A binder for this site on a KilA-N DNA-binding domain-containing protein from Mucilaginibacter faced a mixed chemical problem. The helices presented charged and polar side chains, which are costly to strip of water without a partner, while neighbouring loops offered hydrophobic patches and exposed backbone. The binder was an antibody Fv. Every structure and binding outcome here was computed, with no affinity measurement behind it.

Target sequence: MSGQDQQPLNQVYWLRGQKVMIDEDVAALFQINLGVLRRAVSRNKRRFPPDFLFTPTSEEWLQLERQAGSSLRIGGGQIPLVFTEAGLLMASGVIKSDVAVKISIEIINGFFQIAKNINR

Starting design: VH: EVQLQQSGAELVRAGSSVKMSCKASGYTFTSHDMNWVKQRPGQGLEWIGYIYPGTGTTKYNEKFKGKTTLTVDKSSSTAYMQLRSLTSEDSAVYFCARLSQLGGWLVLAYWGQGTTLTVSS VL: DIQMTQTTSSLSASLGDRVTISCRASQDIGFQLNWYQQKPDGTVKLLIYYTDDLASGVPSRFSGSGSGTDYSLTISNLEQEDIATYFCQQLFLVHTTFGGGTKLEIK

Predicted complex (target, then binder):
Amino acid sequence: MSGQDQQPLNQVYWLRGQKVMIDEDVAALFQINLGVLRRAVSRNKRRFPPDFLFTPTSEEWLQLERQAGSSLRIGGGQIPLVFTEAGLLMASGVIKSDVAVKISIEIINGFFQIAKNINR
Amino acid sequence: EVQLQQSGAELVRAGSSVKMSCKASGYTFTSHDMNWVKQRPGQGLEWIGYIYPGTGTTKYNEKFKGKTTLTVDKSSSTAYMQLRSLTSEDSAVYFCARLSQLGGWLVLAYWGQGTTLTVSS
Amino acid sequence: DIQMTQTTSSLSASLGDRVTISCRASQDIGFQLNWYQQKPDGTVKLLIYYTDDLASGVPSRFSGSGSGTDYSLTISNLEQEDIATYFCQQLFLVHTTFGGGTKLEIK
Repeated sequence: MSGQDQQPLNQVYWLRGQKVMIDEDVAALFQINLGVLRRAVSRNKRRFPPDFLFTPTSEEWLQLERQAGSSLRIGGGQIPLVFTEAGLLMASGVIKSDVAVKISIEIINGFFQIAKNINR
Repeated sequence: EVQLQQSGAELVRAGSSVKMSCKASGYTFTSHDMNWVKQRPGQGLEWIGYIYPGTGTTKYNEKFKGKTTLTVDKSSSTAYMQLRSLTSEDSAVYFCARLSQLGGWLVLAYWGQGTTLTVSS
Repeated sequence: DIQMTQTTSSLSASLGDRVTISCRASQDIGFQLNWYQQKPDGTVKLLIYYTDDLASGVPSRFSGSGSGTDYSLTISNLEQEDIATYFCQQLFLVHTTFGGGTKLEIK
């Protein structure tokens, strides 16, 4: 049963030639509130270089809005944080939710499989 | 070497309009938001709005929407702010400031020298 | 709109002192707080961004801290050139706002 009330929790956008997610969707992915996510980033600031996490420029914000169909501004014009794939992977390692732990373990297992195949 | 050079002081009558300028150099003008900030004498800073020169897209502080028009001239790398229906409350120093991204974070890293506007009755 | 409050509007200190300037946001701003210095001649420059990162060329005697709604700027070993007004700014919303400023004088 696909309900009309089901919203995708994980909207993916394209910026800088790569996949990105905005912080509200990252928080939803990890089943935490936005404040918890932003605190985790701040406490682990050195794990989030600009290639992992950034605030979008106006040009980039307009690109995100075009991809979303004009509805990114929730709560009165908050500037989002934007996570790249590397930023999302790092976030899974610093966030304490059960979902984030599961994602971290799957990433580590996947990397281990690739490393075993390359070294053979 | 980013420089923002603002137009000179203005003395204008209440009820009239004024247009001041901010000429940018040392960077790609069309790629960065230009912000405008008001400072009344002896008081703090108040954000007016920005214009993105690449598309002409603007965002305004609601307080200034009926008062202010932001425009750009790409060929001269110059941003303009027009204030209309001037009153004594509009007497202030007005700054242009370029939005920048440092370490992935948005900041107003470069400021013009300010334009003093005095509105006389 | 997010109101930024600097309760201390004016502050006097001696050369070599350690000075702390406070800034409070009306809601959580997610560490998206910048500090600016306005010299007596009116020129404004960025000091600190994202709560505690120093802008290029800013002396290490300047530091920032805070979280949630409460933030501060600290100047250690106060020098004559630090005579200025200091403003905090939130860039959590597109509608950015500034604190009322804290004027620092050296006696």

Numbering runs sequentially along each chain. Binder residues carry VH or VL, and all others are the target's.

In the starting model, CDR-H3 lay against Leu53, Thr55, Ile79 and Leu81, while CDR-L3 followed the backbone from Gly77 to Ile79. VL Asp52 and VL Asp53 formed salt bridges with Lys45, and VH Asp33 and VH Tyr52 hydrogen-bonded to Ser58 and Glu59, respectively. This design was the first running best.

## Step 1: VH 101 and VL 92

With VH Gln101→His/VL Phe92→Glu, predicted affinity fell. Histidine kept glutamine's hydrogen bond to the Thr55 backbone but lost the one to Arg16. Glutamate rested on Gly77, giving up phenylalanine's packing against Arg38 and Gln78 and its backbone bond to Ile79. The pose shifted, and either loss could have contributed.

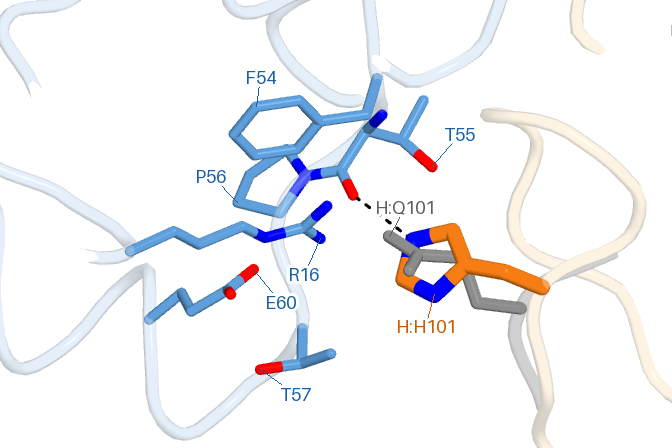
VH Gln101→His near Arg16 and Thr55, with the old side chain gray, the new one orange and target residues blue. Throughout, dashed lines are the polar contacts of just the one model drawn; the discussion ignores those that don't recur across predictions.

## Step 2: VL 32 and VL 92

VL Gln32→Pro/VL Phe92→Leu brought a large fall in predicted affinity. The glutamine had only grazed the target, whereas the phenylalanine had engaged Arg38, Gln78 and Ile79. No reliable pose emerged for comparison. Proline restricts the backbone and may have distorted CDR-L1, but its effect was not isolated.

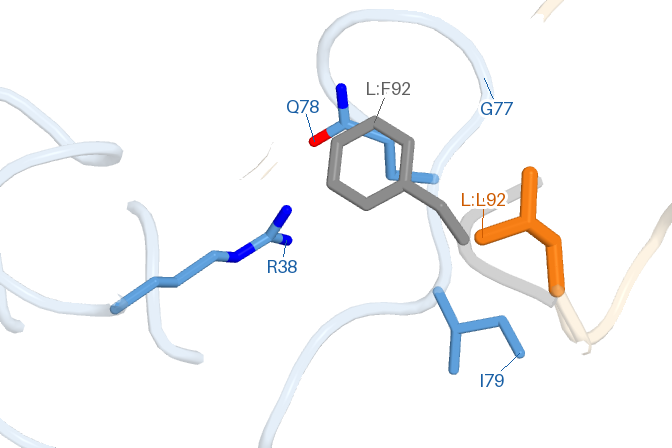
VL Phe92→Leu with Arg38, Gly77, Gln78 and Ile79.

## Step 3: VH 52 and VH 104

Predicted affinity fell sharply with VH Tyr52→Arg/VH Gly104→Met. Tyrosine had packed and hydrogen-bonded against Glu59, and the glycine backbone had bonded to Thr55. Arginine might seem a natural partner for glutamate, but the variant could not be placed with confidence, leaving the cause unresolved.

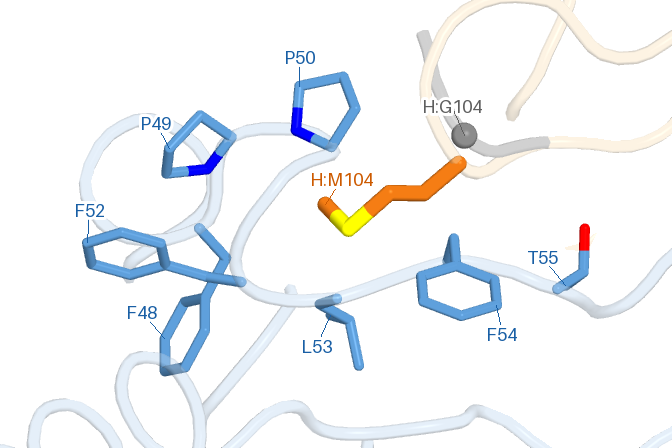
VH Gly104→Met, laid onto the earlier design's pose, with the target stretch from Phe48 to Thr55.

## Step 4: VH 57 and VL 93

Predicted affinity rose with VH Thr57→Asn/VL Leu93→Met. Threonine had made no lasting contact, whereas asparagine donated a hydrogen bond to Glu59. Leucine had touched Gln78, and the longer, flexible methionine covered Gly76 and Gly77 as well. VH Tyr50 also settled against Ser58. Either edit could have helped, and both entered the running best.

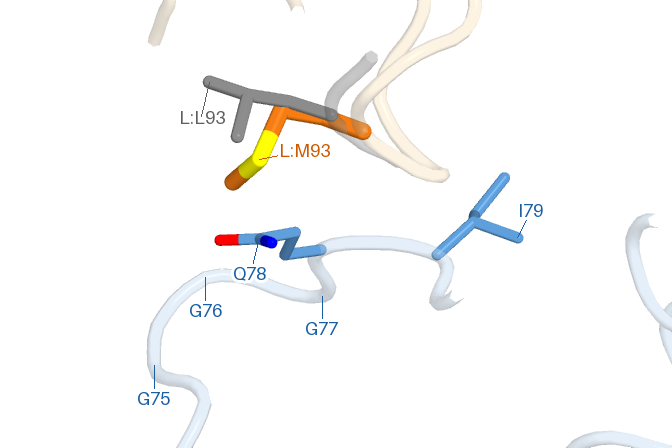
VL Leu93→Met with the target loop from Gly75 to Ile79.

## Step 5: VH 106 and VL 31

VH Leu106→Met/VL Phe31→Lys made predicted affinity fall. Methionine kept the backbone bond to Thr55 but lost leucine's packing on Thr55 and Ile79. Lysine packed on Ser42 and bonded to its backbone, abandoning phenylalanine's contacts with Arg38 and Arg39. Reduced packing and a positive charge near two arginines were both plausible costs.

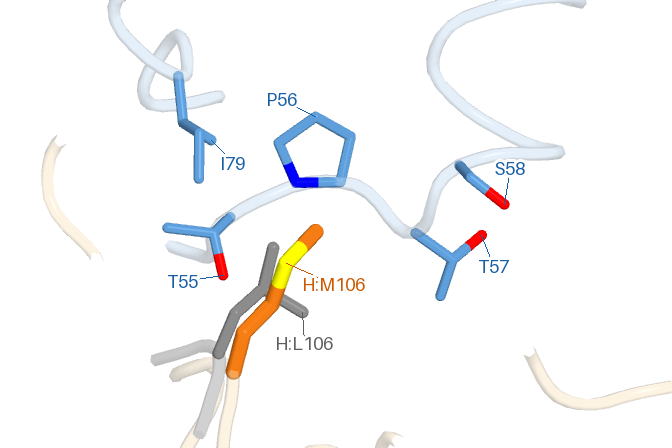
VH Leu106→Met with Thr55, Pro56, Thr57, Ser58 and Ile79.

## Step 6: VH 50 and VL 31

After VH Tyr50→Ser/VL Phe31→Trp, predicted affinity held about level. Serine lost the contact with Ser58, which VH Tyr52 took up. Tryptophan lay against Ser42 and Lys45 instead of Arg38, Arg39 and Ser42. The exchanges may have balanced, and the running best stood.

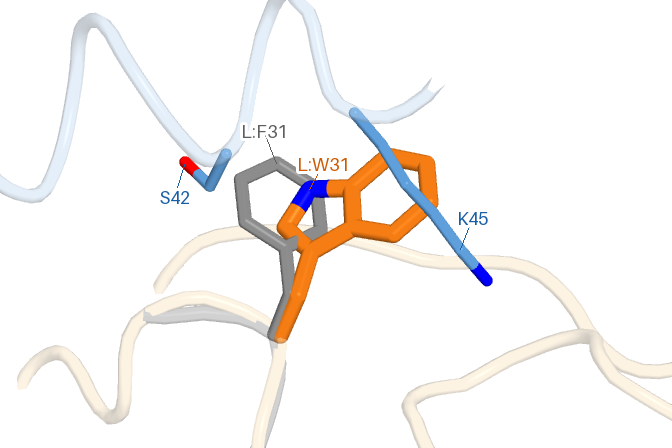
VL Phe31→Trp with Ser42 and Lys45, the old binder laid onto the new pose.

## Step 7: VH 105 and VL 30

A steep fall in predicted affinity followed VH Trp105→Phe/VL Gly30→Asp. Tryptophan had packed against Leu53, Thr55 and Leu81, which the smaller ring scarcely reached. Aspartate gained a salt bridge to Arg38, while VL Phe92 lost its contact there. An exposed ion pair probably could not repay the lost hydrophobic burial, although removing glycine may also have strained the loop.

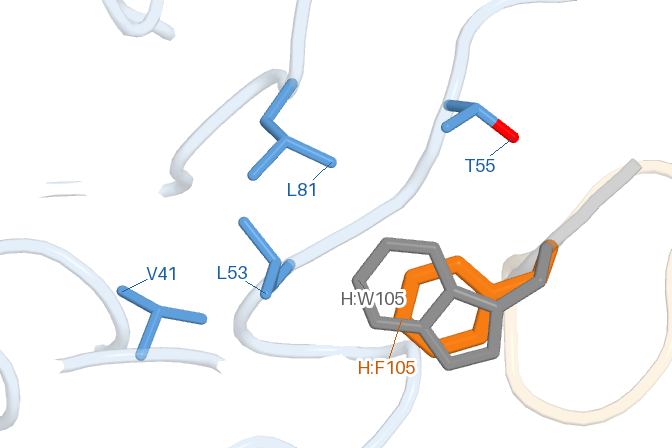
VH Trp105→Phe with Val41, Leu53, Thr55 and Leu81.

## Step 8: VH 103 and VL 92

VH Gly103→Val/VL Phe92→Tyr sent predicted affinity far down. Valine packed on Pro50, which glycine had only brushed, and tyrosine kept phenylalanine's contacts while adding a hydrogen bond to Gln78. However, VH Trp105 came away from Leu53. The branched valine may have reshaped CDR-H3 at a cost greater than these gains.

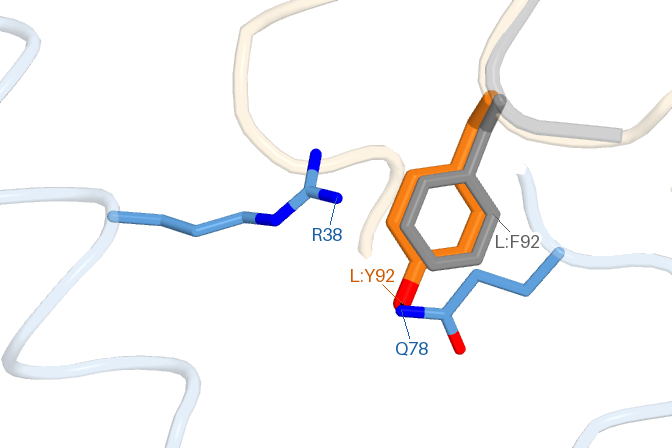
VL Phe92→Tyr with Arg38 and Gln78.

## Step 9: VH 104 and VH 106

Under VH Gly104→Phe/VH Leu106→Trp, predicted affinity fell. Phenylalanine reached Val41, Lys45, Phe48, Leu53 and Leu81 but lost glycine's backbone-to-backbone bond with Thr55. Tryptophan added Ser58 to leucine's packing partners and bonded to the Pro56 backbone instead of Thr55. Meanwhile VH Trp105 left Leu53, VL Phe31 left Ser42 and VL Tyr50 left Lys45, suggesting that the new bulk displaced established contacts.

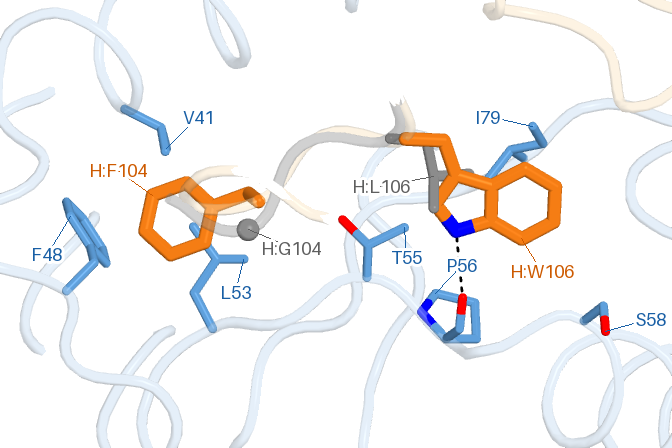
VH Gly104→Phe/VH Leu106→Trp with Val41, Phe48, Leu53, Thr55 and Ile79, the old binder laid onto the new pose.

## Step 10: VL 53 and VL 94

The edits VL Asp53→Asn/VL Val94→Phe led to a fall in predicted affinity. Neutral asparagine gave up the salt bridge and nearly all contact with Lys45. Phenylalanine reached beyond Ile79 to Thr57, Ser58 and Trp61, but valine's backbone bond to Gly77 vanished, as did that from VL Phe92 to Ile79. The ring may have pushed CDR-L3 out of register.

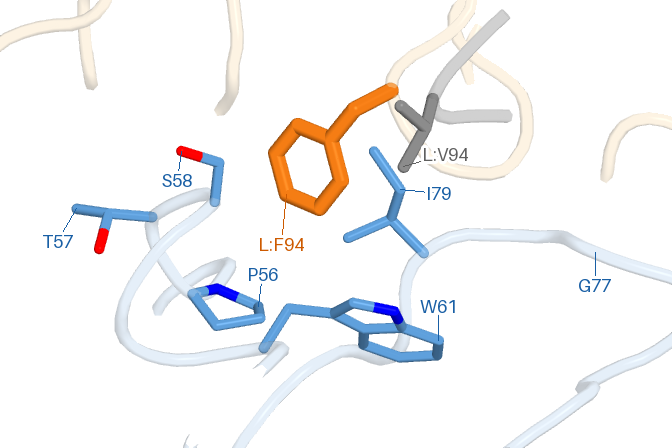
VL Val94→Phe with Thr57, Ser58, Trp61, Gly77 and Ile79.

## Step 11: VH 109 and VL 92

VH Ala109→Leu/VL Phe92→Ile produced a rise in predicted affinity. Neither residue at VH 109 held the target. Isoleucine kept the Gln78 packing and Ile79 backbone bond but released Arg38. VH Trp105 gained Lys45, while neighbouring contacts with Gly76, Gly77 and Ile79 were lost. These changes did not readily explain the gain, which may have reflected better internal support of the loops. Both edits joined the running best.

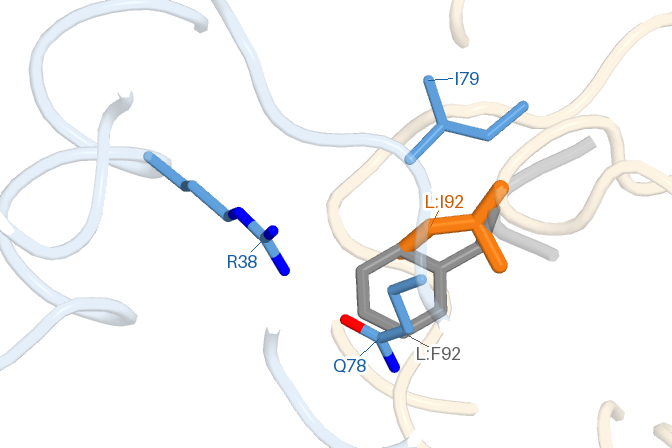
VL Phe92→Ile with Arg38, Gln78 and Ile79.

## Step 12: VL 53 and VL 92

Predicted affinity barely moved with VL Asp53→Ser/VL Ile92→Tyr, so neither edit was kept. Serine replaced the Lys45 salt bridge with a hydrogen bond. Tyrosine regained Arg38 and preserved the Gln78 and Ile79 contacts. Its tolerance here pointed toward VH Val103 as the liability in step 8, though the backgrounds differed.

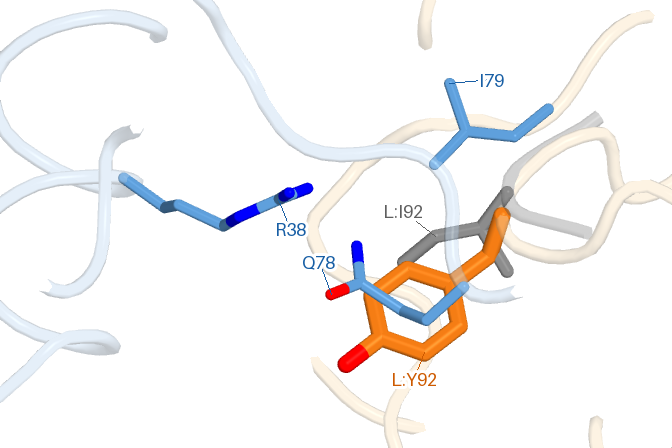
VL Ile92→Tyr with Arg38, Gln78 and Ile79.

## Step 13: VL 91 and VL 92

With VL Leu91→Asp/VL Ile92→Thr came a fall in predicted affinity. Aspartate pressed against Ile79, which leucine had hardly touched. Threonine bonded to the Gly77 backbone, but isoleucine's backbone bond to Ile79 was gone, and VH Gln101 lost its bond to Thr55. Placing a charge against a hydrophobic side chain probably added a desolvation cost.

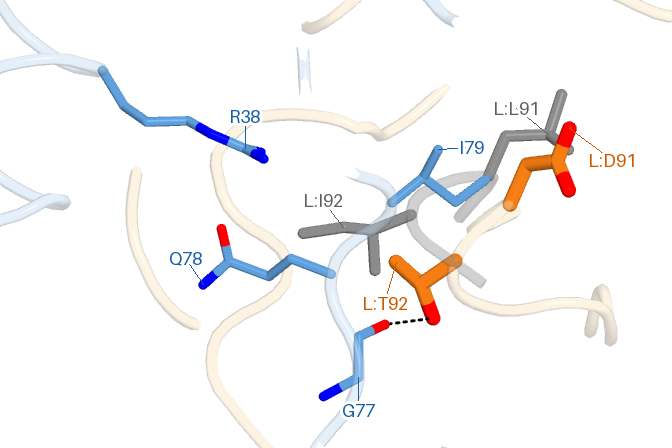
VL Leu91→Asp/VL Ile92→Thr with Arg38, Gly77, Gln78 and Ile79.

## Step 14: VH 52 and VL 53

VH Tyr52→Phe/VL Asp53→Ser left predicted affinity essentially unchanged and was not carried forward. In the running best, tyrosine only packed on Glu59, and phenylalanine did likewise, so the hydroxyl appeared dispensable. Serine again hydrogen-bonded to Lys45.

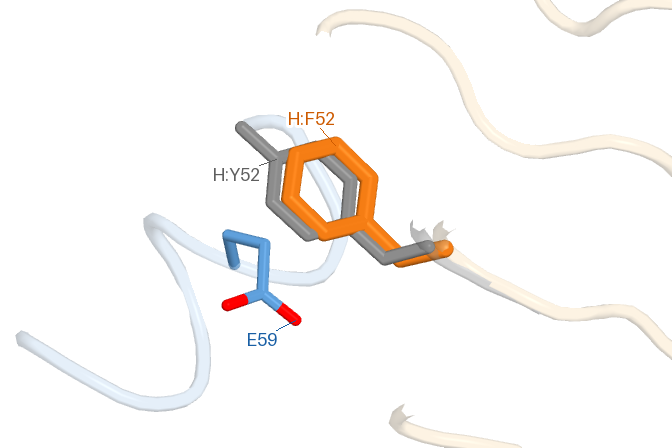
VH Tyr52→Phe with Glu59.

## Step 15: VL 53 and VL 94

For VL Asp53→Ser/VL Val94→Ile, predicted affinity stayed about the same, as did the running best. Serine once more traded the salt bridge for a hydrogen bond. Isoleucine retained Ile79 and reached Trp61, apparently fitting without the disruption seen alongside phenylalanine in step 10.

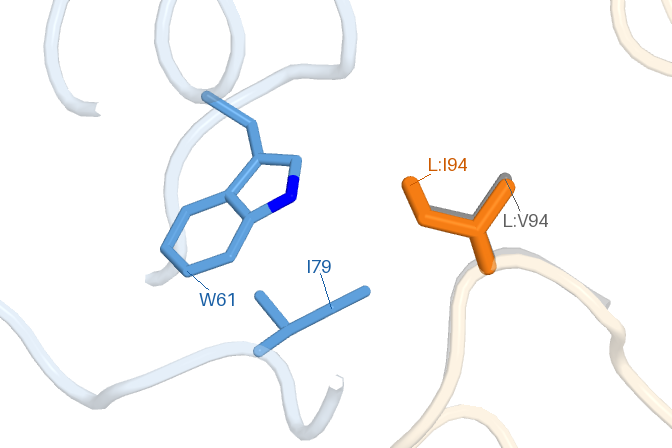
VL Val94→Ile with Trp61 and Ile79.

## Step 16: VH 50 and VL 31

Predicted affinity fell a long way with VH Tyr50→Val/VL Phe31→Trp. Valine lost Ser58, and tryptophan kept only Ser42 of phenylalanine's partners. VH Asn57 also lost its bond to Glu59, and VH Trp105 left Lys45. Because the same tryptophan was tolerated in step 6, valine or the changed background was the likelier cause.

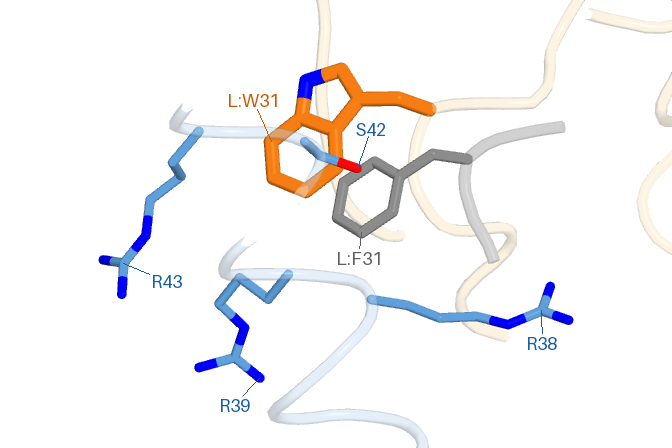
VL Phe31→Trp with Arg38, Arg39, Ser42 and Arg43.

## The resulting design

The overall best came from step 11 and carried VH Thr57→Asn/VH Ala109→Leu/VL Phe92→Ile/VL Leu93→Met. Its interface was confidently modelled, and its predicted affinity stood far above the starting design's.

Final design: VH: EVQLQQSGAELVRAGSSVKMSCKASGYTFTSHDMNWVKQRPGQGLEWIGYIYPGTGNTKYNEKFKGKTTLTVDKSSSTAYMQLRSLTSEDSAVYFCARLSQLGGWLVLLYWGQGTTLTVSS VL: DIQMTQTTSSLSASLGDRVTISCRASQDIGFQLNWYQQKPDGTVKLLIYYTDDLASGVPSRFSGSGSGTDYSLTISNLEQEDIATYFCQQLIMVHTTFGGGTKLEIK

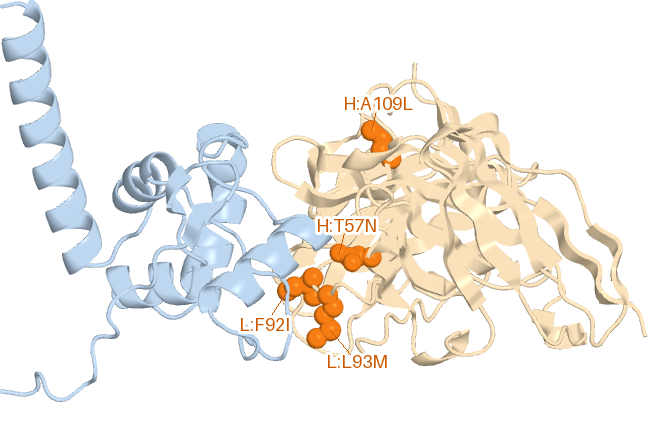
The final complex, with the target pale blue, the binder pale orange and side chains differing from the start as orange spheres.

Since edits came in pairs, preferences at single positions remained inferences. The predictions favored tryptophan at VH 105 over Leu53 and Leu81, flanked by glycines at VH 103 and VH 104 and leucine at VH 106, preserving the backbone pairing with Thr55. In CDR-L3 they favored isoleucine or an aromatic residue at VL 92 with its backbone bonded to Ile79, methionine at VL 93 along Gly77 and Gln78, and valine or isoleucine at VL 94.

Around this core, the favored design offered VH Gln101 to Arg16, VH Asp33 and VH Tyr50 to Ser58, and VH Asn57 plus a ring at VH 52 to Glu59. An aromatic residue at VL 31 covered Ser42. Lys45 had VL Tyr50 and two aspartates, although serine sufficed at VL 53.

The predictions argued against shrinking VH Trp105, crowding CDR-H3 or VL 94, and putting charges at VL 31, VL 91 or VL 92. Extra contacts were a poor trade when they came at the expense of the hydrophobic core or its backbone hydrogen bonds.